# Fitting a Nanobody to a Greasy, Acidic Site on an Acyl Carrier Protein

The target is an acyl carrier protein from *Streptomyces*, one of a family of small proteins that carry growing acyl chains during biosynthesis. The site considered here poses a mixed chemical problem. Phe16, Ile18, Leu27, Leu32 and Met34 offer nonpolar surface, while Glu19, Asp31 and Glu33 bring negative charge close beside it. A binder must cover the greasy part without leaving the acids unanswered. The binder is a nanobody, whose loops CDR1, CDR2 and CDR3 usually do most of the touching.

All structures and binding effects described here are computed, not measured. Whether any of these designs really binds is unknown.

Target sequence: MLVSYQTLAGYVSYHFGIEAETLRPDLTFEDLEMDSLALMELVVVIESETGIQIPDDAGEIGPHTTLAEAAAAVSRIAECAAR

Starting nanobody sequence: QVQLVESGGGLVQAGDSLRLSCAASGRTSGLRSMAWFRQAPGKEREFVAAISLKVGVTYYADSVRGRFTISKDNAKNTVNLRMNSLKSEDTAIYYCAASERRGLGRRLEPDFYNYWGQGTQVTVSS

Computed backbone of the complex, before any changes:
Amino acid sequence: MLVSYQTLAGYVSYHFGIEAETLRPDLTFEDLEMDSLALMELVVVIESETGIQIPDDAGEIGPHTTLAEAAAAVSRIAECAAR
Amino acid sequence: QVQLVESGGGLVQAGDSLRLSCAASGRTSGLRSMAWFRQAPGKEREFVAAISLKVGVTYYADSVRGRFTISKDNAKNTVNLRMNSLKSEDTAIYYCAASERRGLGRRLEPDFYNYWGQGTQVTVSS
């Protein structure tokens, strides 16, 4: 399953109430001022919407990760899990 | 140590537009977010719109999405609310609010904001 930037941005927009048109692929979660709770909530949203299980030690998804990088990381996790 | 002053309120007819402004002064370097809230008579203060001062991402209440636009002027620590297609239910005192806090999902909550203006009245007649 491929998770695009647009799909991930949609989850962020819907869950946190951010106007989607102001999101950009190069924004980090730190740029969005997400604390650890907010990032954990986003991970739960991604898992719920996609069925992908994101490991606790998925270091590719953190405060310095961009939205584009996070989408790519989730897609890689999904691809690995399908194998 | 941050003062917020709203301007631009007034009496208009349904369908009209207004532009509200909020100027922040004092020790503003730590501000992270600014927002507009409103309070109609007999109702609780409700969220209208917010903007992240660093990166410019915006937030809107469903009742105003598509009609209102929040924007910032980085040079002046000023945020504006352009209100188009005003309806009688938009009648309220509009308050500017500002926060130094982190916390993405909390920008819609009044308790997130440390600083508040005095409010400006917007009245929309039918």

The starting design has no reliable predicted placement on the target, so its contacts cannot be described. Each candidate below is compared with the running best, which at first is this starting design.

Candidate 1. The replacement is G103P, in CDR3 of the binder. With no dependable placement, what Gly103 touches is unknown. If G103P is tested, it should come out behind the running best, which therefore stays unchanged. The prediction still yields no trustworthy placement, so contacts cannot explain the result. Proline is much more rigid than glycine, and a loss of loop flexibility may be involved.

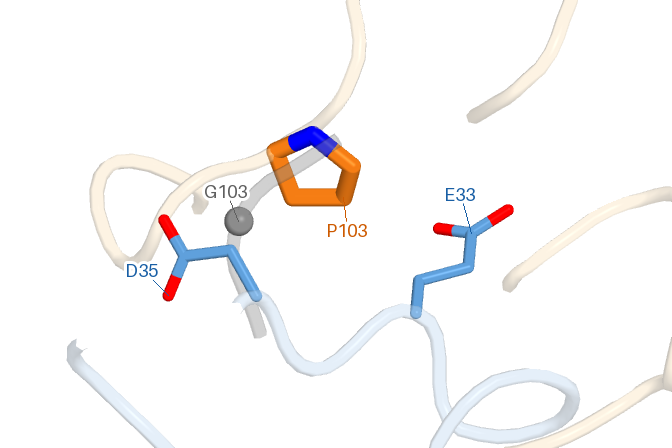
Close-up of G103P, with the old side chain in gray, the new one in orange and the target's Glu33 and Asp35 in blue. The close-ups each come from a single predicted structure, whose polar contacts are dashed; the text follows the consensus of the predictions, so the two can differ.

Candidate 2. The replacement is L104H, at the next position in CDR3. The contacts of Leu104 are likewise unknown. L104H in the binder is expected to lower affinity for the target, and the starting design is kept. The histidine variant has no dependable placement either. One tentative reading is that a polar ring suits nonpolar surroundings less well than an aliphatic side chain.

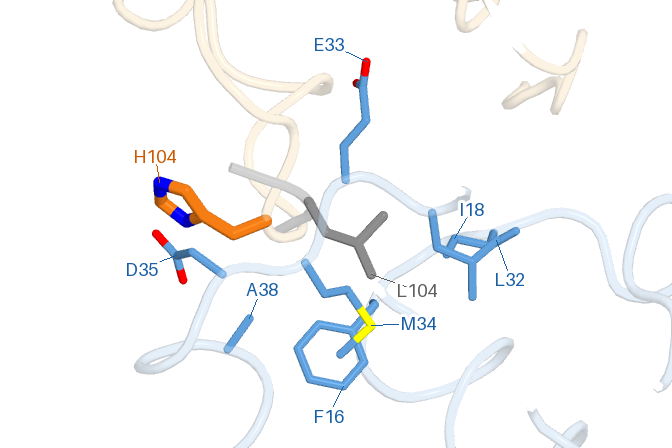
Close-up of L104H, with the target's Phe16, Ile18, Leu32, Glu33, Met34, Asp35 and Ala38.

Candidate 3. The replacement is V57Y, in CDR2. Nothing certain can be said about what Val57 touches. With the running best as the baseline, V57Y is predicted to lower affinity for the target, and it is not carried forward. The new tyrosine has no reliable contacts to inspect. Its side chain is far larger than valine's, so crowding is possible, though unproven.

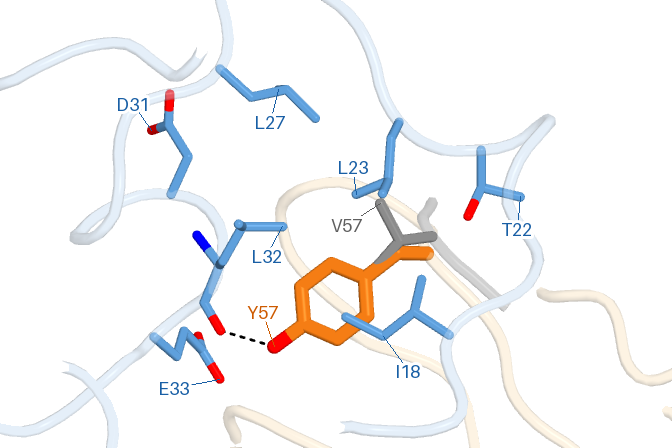
Close-up of V57Y, with the target's Ile18, Thr22, Leu23, Leu27, Asp31, Leu32 and Glu33.

Candidate 4. The replacement is V55Q, also in CDR2. The role of Val55 is still hidden by the uncertain placement. If V55Q is tested, it should come out behind the running best, so valine remains. The model again fails to settle on a placement. The change swaps a nonpolar side chain for a polar one, which may cost greasy contact.

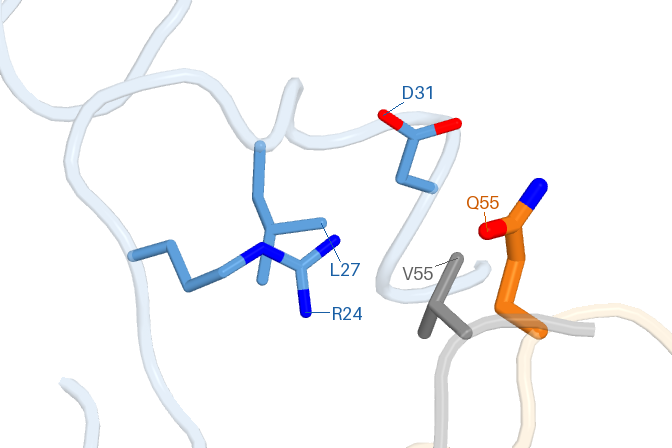
Close-up of V55Q, with the target's Arg24, Leu27 and Asp31.

Candidate 5. The replacement is L104V, returning to CDR3. Leu104 has no contacts that can be trusted. L104V in the binder is expected to raise affinity for the target by a large margin, and this design becomes the running best. The model now places the binder with confidence, and Val104 rests against Phe16 and Met34 of the target. Both side chains are nonpolar, so the likely difference is size: valine is the smaller and may fit more easily.

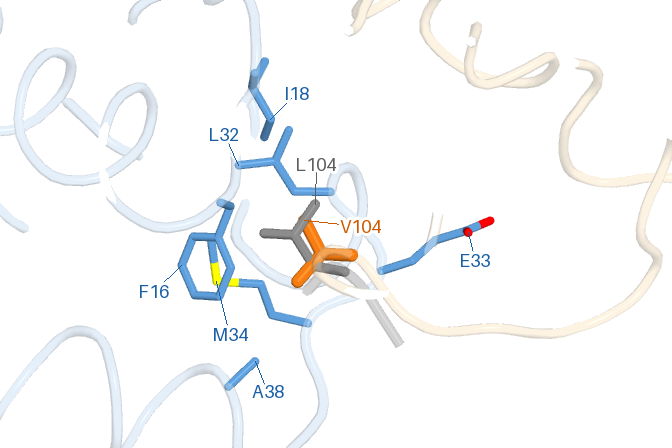
Close-up of L104V, with the target's Phe16, Ile18, Leu32, Glu33, Met34 and Ala38.

Candidate 6. Three replacements are made together: S52N + V55T + V104F. In the running best, Ser52 of CDR2 makes no steady contact, Val55 lies against Leu27 and Asp31, and Val104 covers Phe16 and Met34. With the running best as the baseline, S52N + V55T + V104F is predicted to lower affinity for the target greatly, and the running best stands. The reliable placement disappears, so there are no new contacts to read. The trio does not show which replacement is responsible.

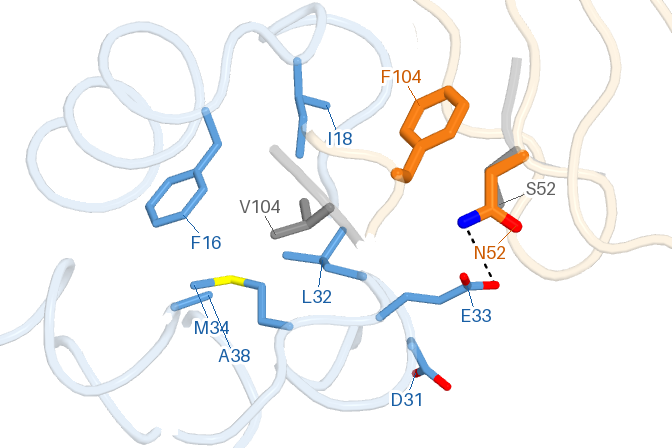
Close-up of V104F and S52N, with the target's Phe16, Ile18, Asp31, Leu32, Glu33, Met34 and Ala38.

Candidate 7. The replacement is V104F alone. Val104 sits in CDR3 against the target's Phe16 and Met34. If V104F is tested, it should come out far behind the running best, and valine is retained. This single replacement is enough to remove the confident placement. Phenylalanine is nonpolar too, so its bulk is the more likely problem.

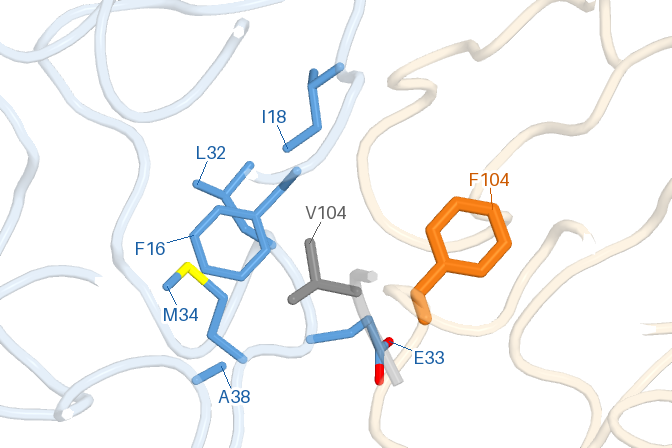
Close-up of V104F, with the target's Phe16, Ile18, Leu32, Glu33, Met34 and Ala38.

Candidate 8. The replacement is Y59R, near the end of CDR2. Tyr59 lies against Gly17 and Ile18 of the target. Y59R in the binder is expected to lower affinity for the target severely, so tyrosine stays. No trustworthy placement remains. Arginine brings charge but no aromatic ring, probably a poor exchange beside glycine and isoleucine.

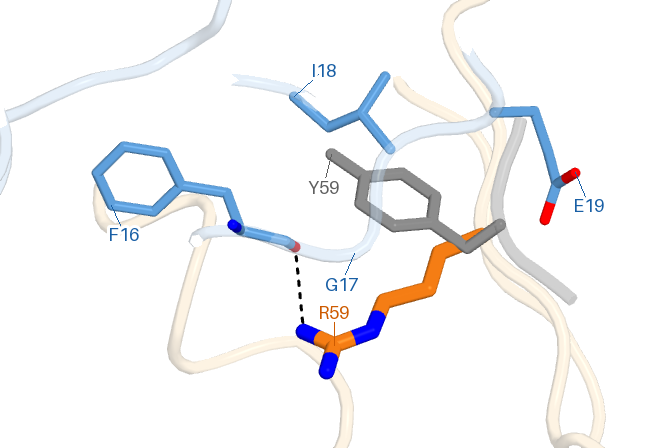
Close-up of Y59R, with the target's Phe16, Gly17, Ile18 and Glu19.

Candidate 9. The replacement is V55I, in CDR2. Val55 touches Leu27 and Asp31, while its neighbor Lys54 forms a salt bridge with Asp31. With the running best as the baseline, V55I is predicted to keep affinity for the target about level, and the running best is left as it is. Ile55 keeps both contacts, reaches Leu32 as well, and hydrogen-bonds to Arg24 through its backbone. Arg102 now meets Glu33, but the Lys54 salt bridge is lost. These gains and losses may roughly cancel.

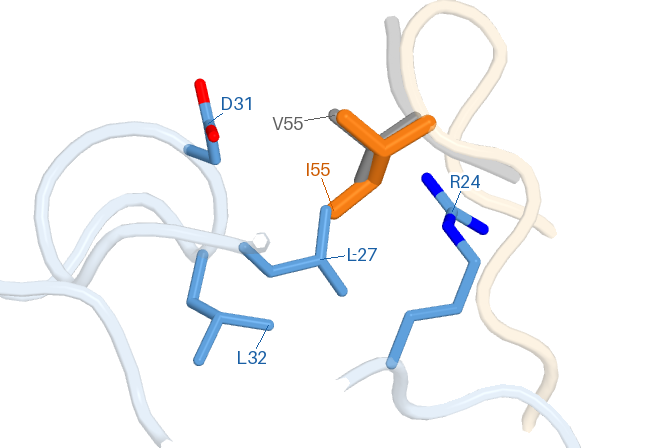
Close-up of V55I, with the target's Arg24, Leu27, Asp31 and Leu32.

Candidate 10. The replacement is V104S, in CDR3. Val104 again begins in contact with Phe16 and Met34. If V104S is tested, it should come out behind the running best, and valine is kept. Ser104 still touches the same two residues and adds a backbone-to-backbone hydrogen bond with Glu33. The contact list alone would not predict a loss. Serine's small, polar side chain probably gives less nonpolar cover.

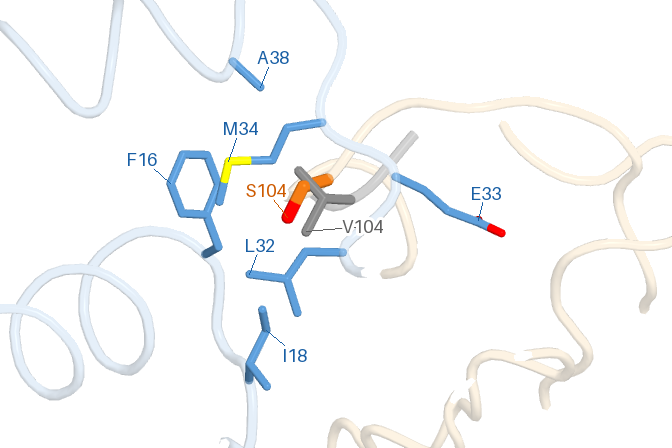
Close-up of V104S, with the target's Phe16, Ile18, Leu32, Glu33, Met34 and Ala38.

Candidate 11. The replacement is S52K, in CDR2. Ser52 has no steady contact with the target. S52K in the binder is expected to raise affinity for the target by a large margin, and the design carrying it becomes the running best. Lys52 forms a salt bridge with Glu33. Elsewhere, Arg102 forms one with Glu30 and the backbone of Gly103 hydrogen-bonds to Glu33, while Lys54 loses its salt bridge with Asp31 and Arg65 its contact with Glu19. The simplest inference is that a positive charge now answers a negative one that Ser52 could not.

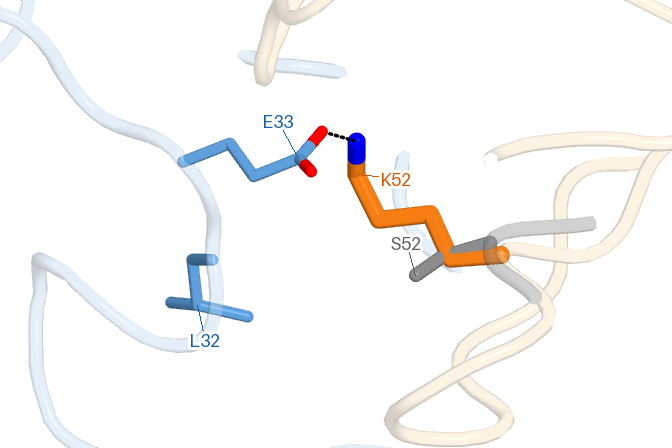
Close-up of S52K, with the target's Leu32 and Glu33.

Candidate 12. The replacement is V55K, in CDR2. In the new running best, Val55 touches Leu27 and Asp31, and its backbone hydrogen-bonds to Arg24. With the running best as the baseline, V55K is predicted to lower affinity for the target greatly, so it is dropped. The confident placement is lost. Although Asp31 is acidic, Leu27 is greasy and Arg24 is itself positive, so a lysine here may be poorly matched overall.

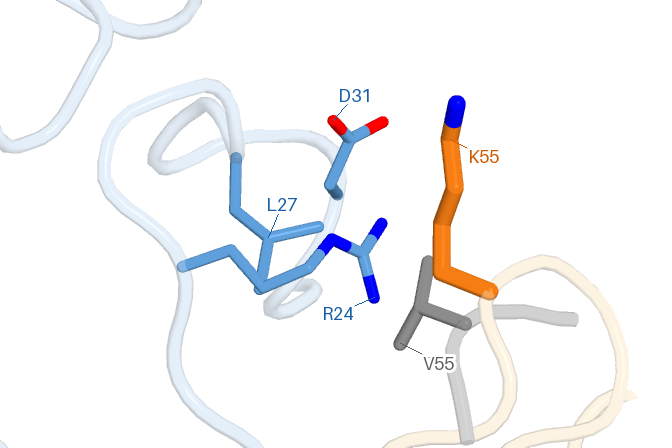
Close-up of V55K, with the target's Arg24, Leu27 and Asp31.

Candidate 13. Three neighboring replacements in CDR2 are combined: G56P + V57I + Y59F. Gly56 makes only marginal contact with Thr22, Val57 covers Ile18, Thr22 and Leu32, and Tyr59 lies against Gly17 and Ile18. If G56P + V57I + Y59F is tested, it should come out far behind the running best, which is retained. No reliable placement survives. Proline's rigidity may contribute, but the three effects cannot be separated.

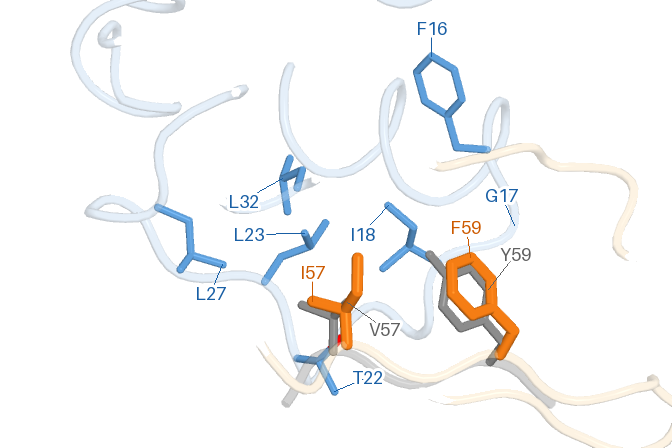
Close-up of V57I and Y59F, with the target's Phe16, Gly17, Ile18, Thr22, Leu23, Leu27 and Leu32.

Candidate 14. The replacement is V104F once more, now in a binder that contains Lys52. Val104 here touches Phe16, Leu32 and Met34. V104F in the binder is expected to lower affinity for the target severely, and valine stays. This time the placement is clear: Phe104 keeps all three contacts and adds Ile18 and Ala38. Lys52 also lies against Glu33, but the salt bridge between Arg102 and Glu30 is gone. More contact does not mean a better fit, and the larger ring may be accommodated only at a cost.

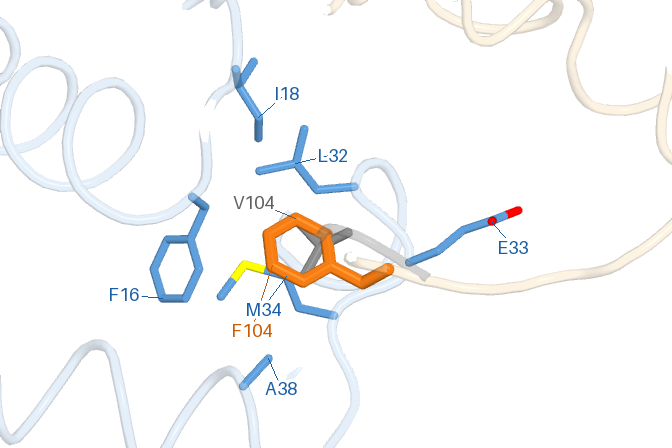
Close-up of V104F, with the target's Phe16, Ile18, Leu32, Glu33, Met34 and Ala38.

Candidate 15. The replacement is K52Y, in CDR2. Lys52 forms a salt bridge with Glu33. With the running best as the baseline, K52Y is predicted to lower affinity for the target greatly, so lysine remains. Tyr52 touches Leu32 and Glu33, and its side chain hydrogen-bonds to the backbone of Leu32. Lys54 regains its salt bridge with Asp31, while Gly103 loses its backbone hydrogen bond to Glu33. The likely reason is that tyrosine has no positive charge to offer Glu33.

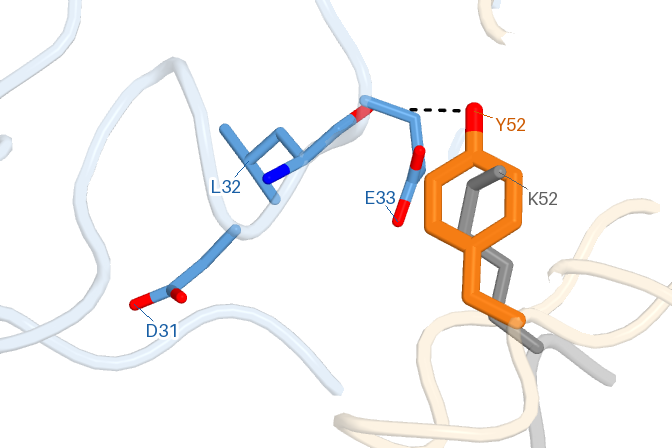
Close-up of K52Y, with the target's Asp31, Leu32 and Glu33.

Candidate 16. The replacement is R102K, in CDR3. Arg102 forms a salt bridge with Glu30 and also lies against Glu33. If R102K is tested, it should come out about level with the running best, and arginine is kept for now. Lys102 still meets Glu33 but no longer bridges to Glu30. Both side chains are positively charged, which may be why the exchange costs so little.

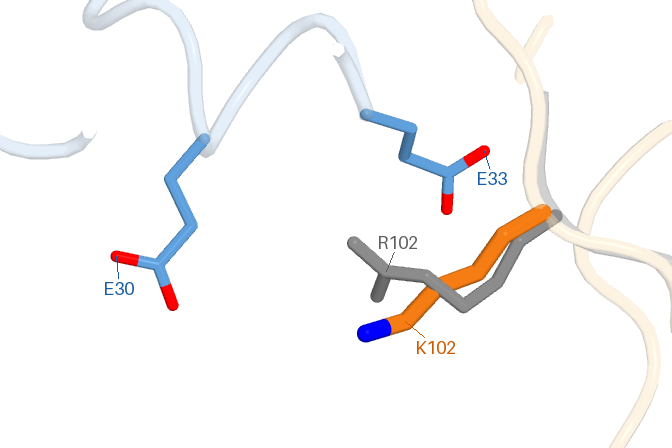
Close-up of R102K, with the target's Glu30 and Glu33.

Candidate 17. Three CDR3 replacements are joined: R102K + R106S + R107L. Arg102 has the contacts just described, while Arg106 only grazes Phe16 and Arg107 only grazes Glu33. R102K + R106S + R107L in the binder is expected to raise affinity for the target, and this design becomes the running best. Lys102 keeps its contact with Glu33, whereas Ser106 and Leu107 make no steady contact. The Gly103 hydrogen bond to Glu33 and the contact between Val104 and Leu32 are also lost. The contacts do not explain the gain. Since R102K alone is about neutral, the benefit seems to need at least one of the other two replacements, but which one is unresolved.

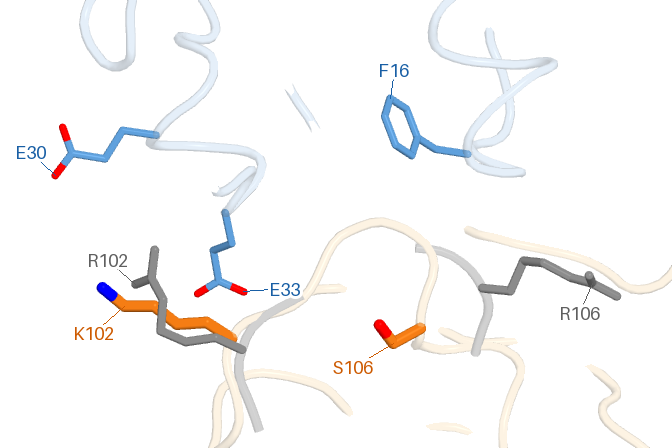
Close-up of R102K and R106S, with the target's Phe16, Glu30 and Glu33.

Candidate 18. The replacement is T58A, in CDR2. Thr58 shares a backbone-to-backbone hydrogen bond with Glu19, makes a second backbone hydrogen bond to Thr22, and rests its side chain on Thr22. With the running best as the baseline, T58A is predicted to keep affinity for the target about level, and threonine is retained. Ala58 preserves both hydrogen bonds and loses only the side-chain contact. The backbone probably does most of the work at this position.

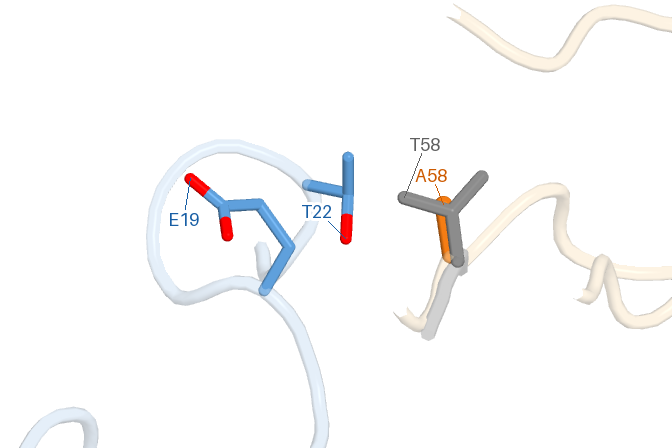
Close-up of T58A, with the target's Glu19 and Thr22.

The best design overall is therefore the one from candidate 17, which carries S52K + R102K + L104V + R106S + R107L. It is predicted to bind far better than the starting design, and its modelled placement is confident.

Final nanobody sequence: QVQLVESGGGLVQAGDSLRLSCAASGRTSGLRSMAWFRQAPGKEREFVAAIKLKVGVTYYADSVRGRFTISKDNAKNTVNLRMNSLKSEDTAIYYCAASERKGVGSLLEPDFYNYWGQGTQVTVSS

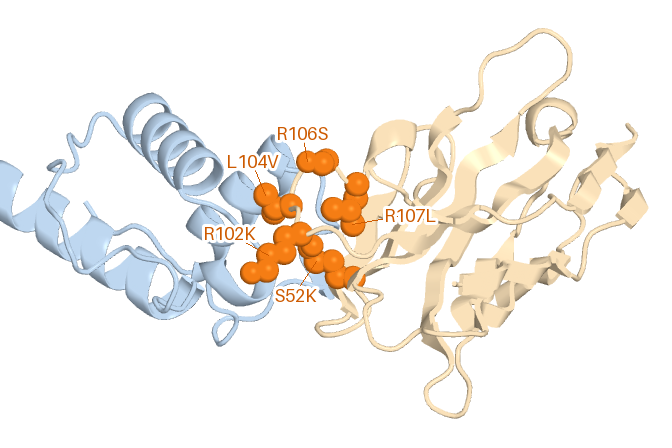
The whole final complex, with the target in pale blue, the binder in pale orange and the side chains that differ from the start shown as orange spheres.

What does this target want from a binder? The predictions favor a compact nonpolar side chain at position 104, set against Phe16 and Met34. Valine does better there than serine or phenylalanine, and it also outranks the original leucine, so greasy character alone is not enough.

In CDR2, they favor a modest aliphatic side chain at position 55, beside Leu27 and Asp31. Valine and isoleucine are about equal, while lysine is strongly disfavored. Val57 covers Ile18, Thr22 and Leu32, and Tyr59 covers Gly17 and Ile18. Arginine at 59 is clearly disfavored, but the milder changes V57I and Y59F were tried only together with G56P, so their own effects remain open. At position 58, the backbone hydrogen bonds appear to matter more than the side chain.

The acids need positive partners in the right places. Lysine at position 52, paired with Glu33, is the clearest case, since both serine and tyrosine rank far below it. Arg32 in CDR1 also forms a salt bridge with Glu33 in the final model, and Arg65 forms one with Glu19, which Tyr60 also touches. None of these three was varied, so their importance is inferred from contacts alone. At position 102, either arginine or lysine appears to serve.

What the predictions advise against is bulk at position 104, charge at positions 55 and 59, and the loss of the positive charge at position 52. They also caution against judging a design by its number of contacts: Phe104 touches more of the target than Val104 and still ranks far behind.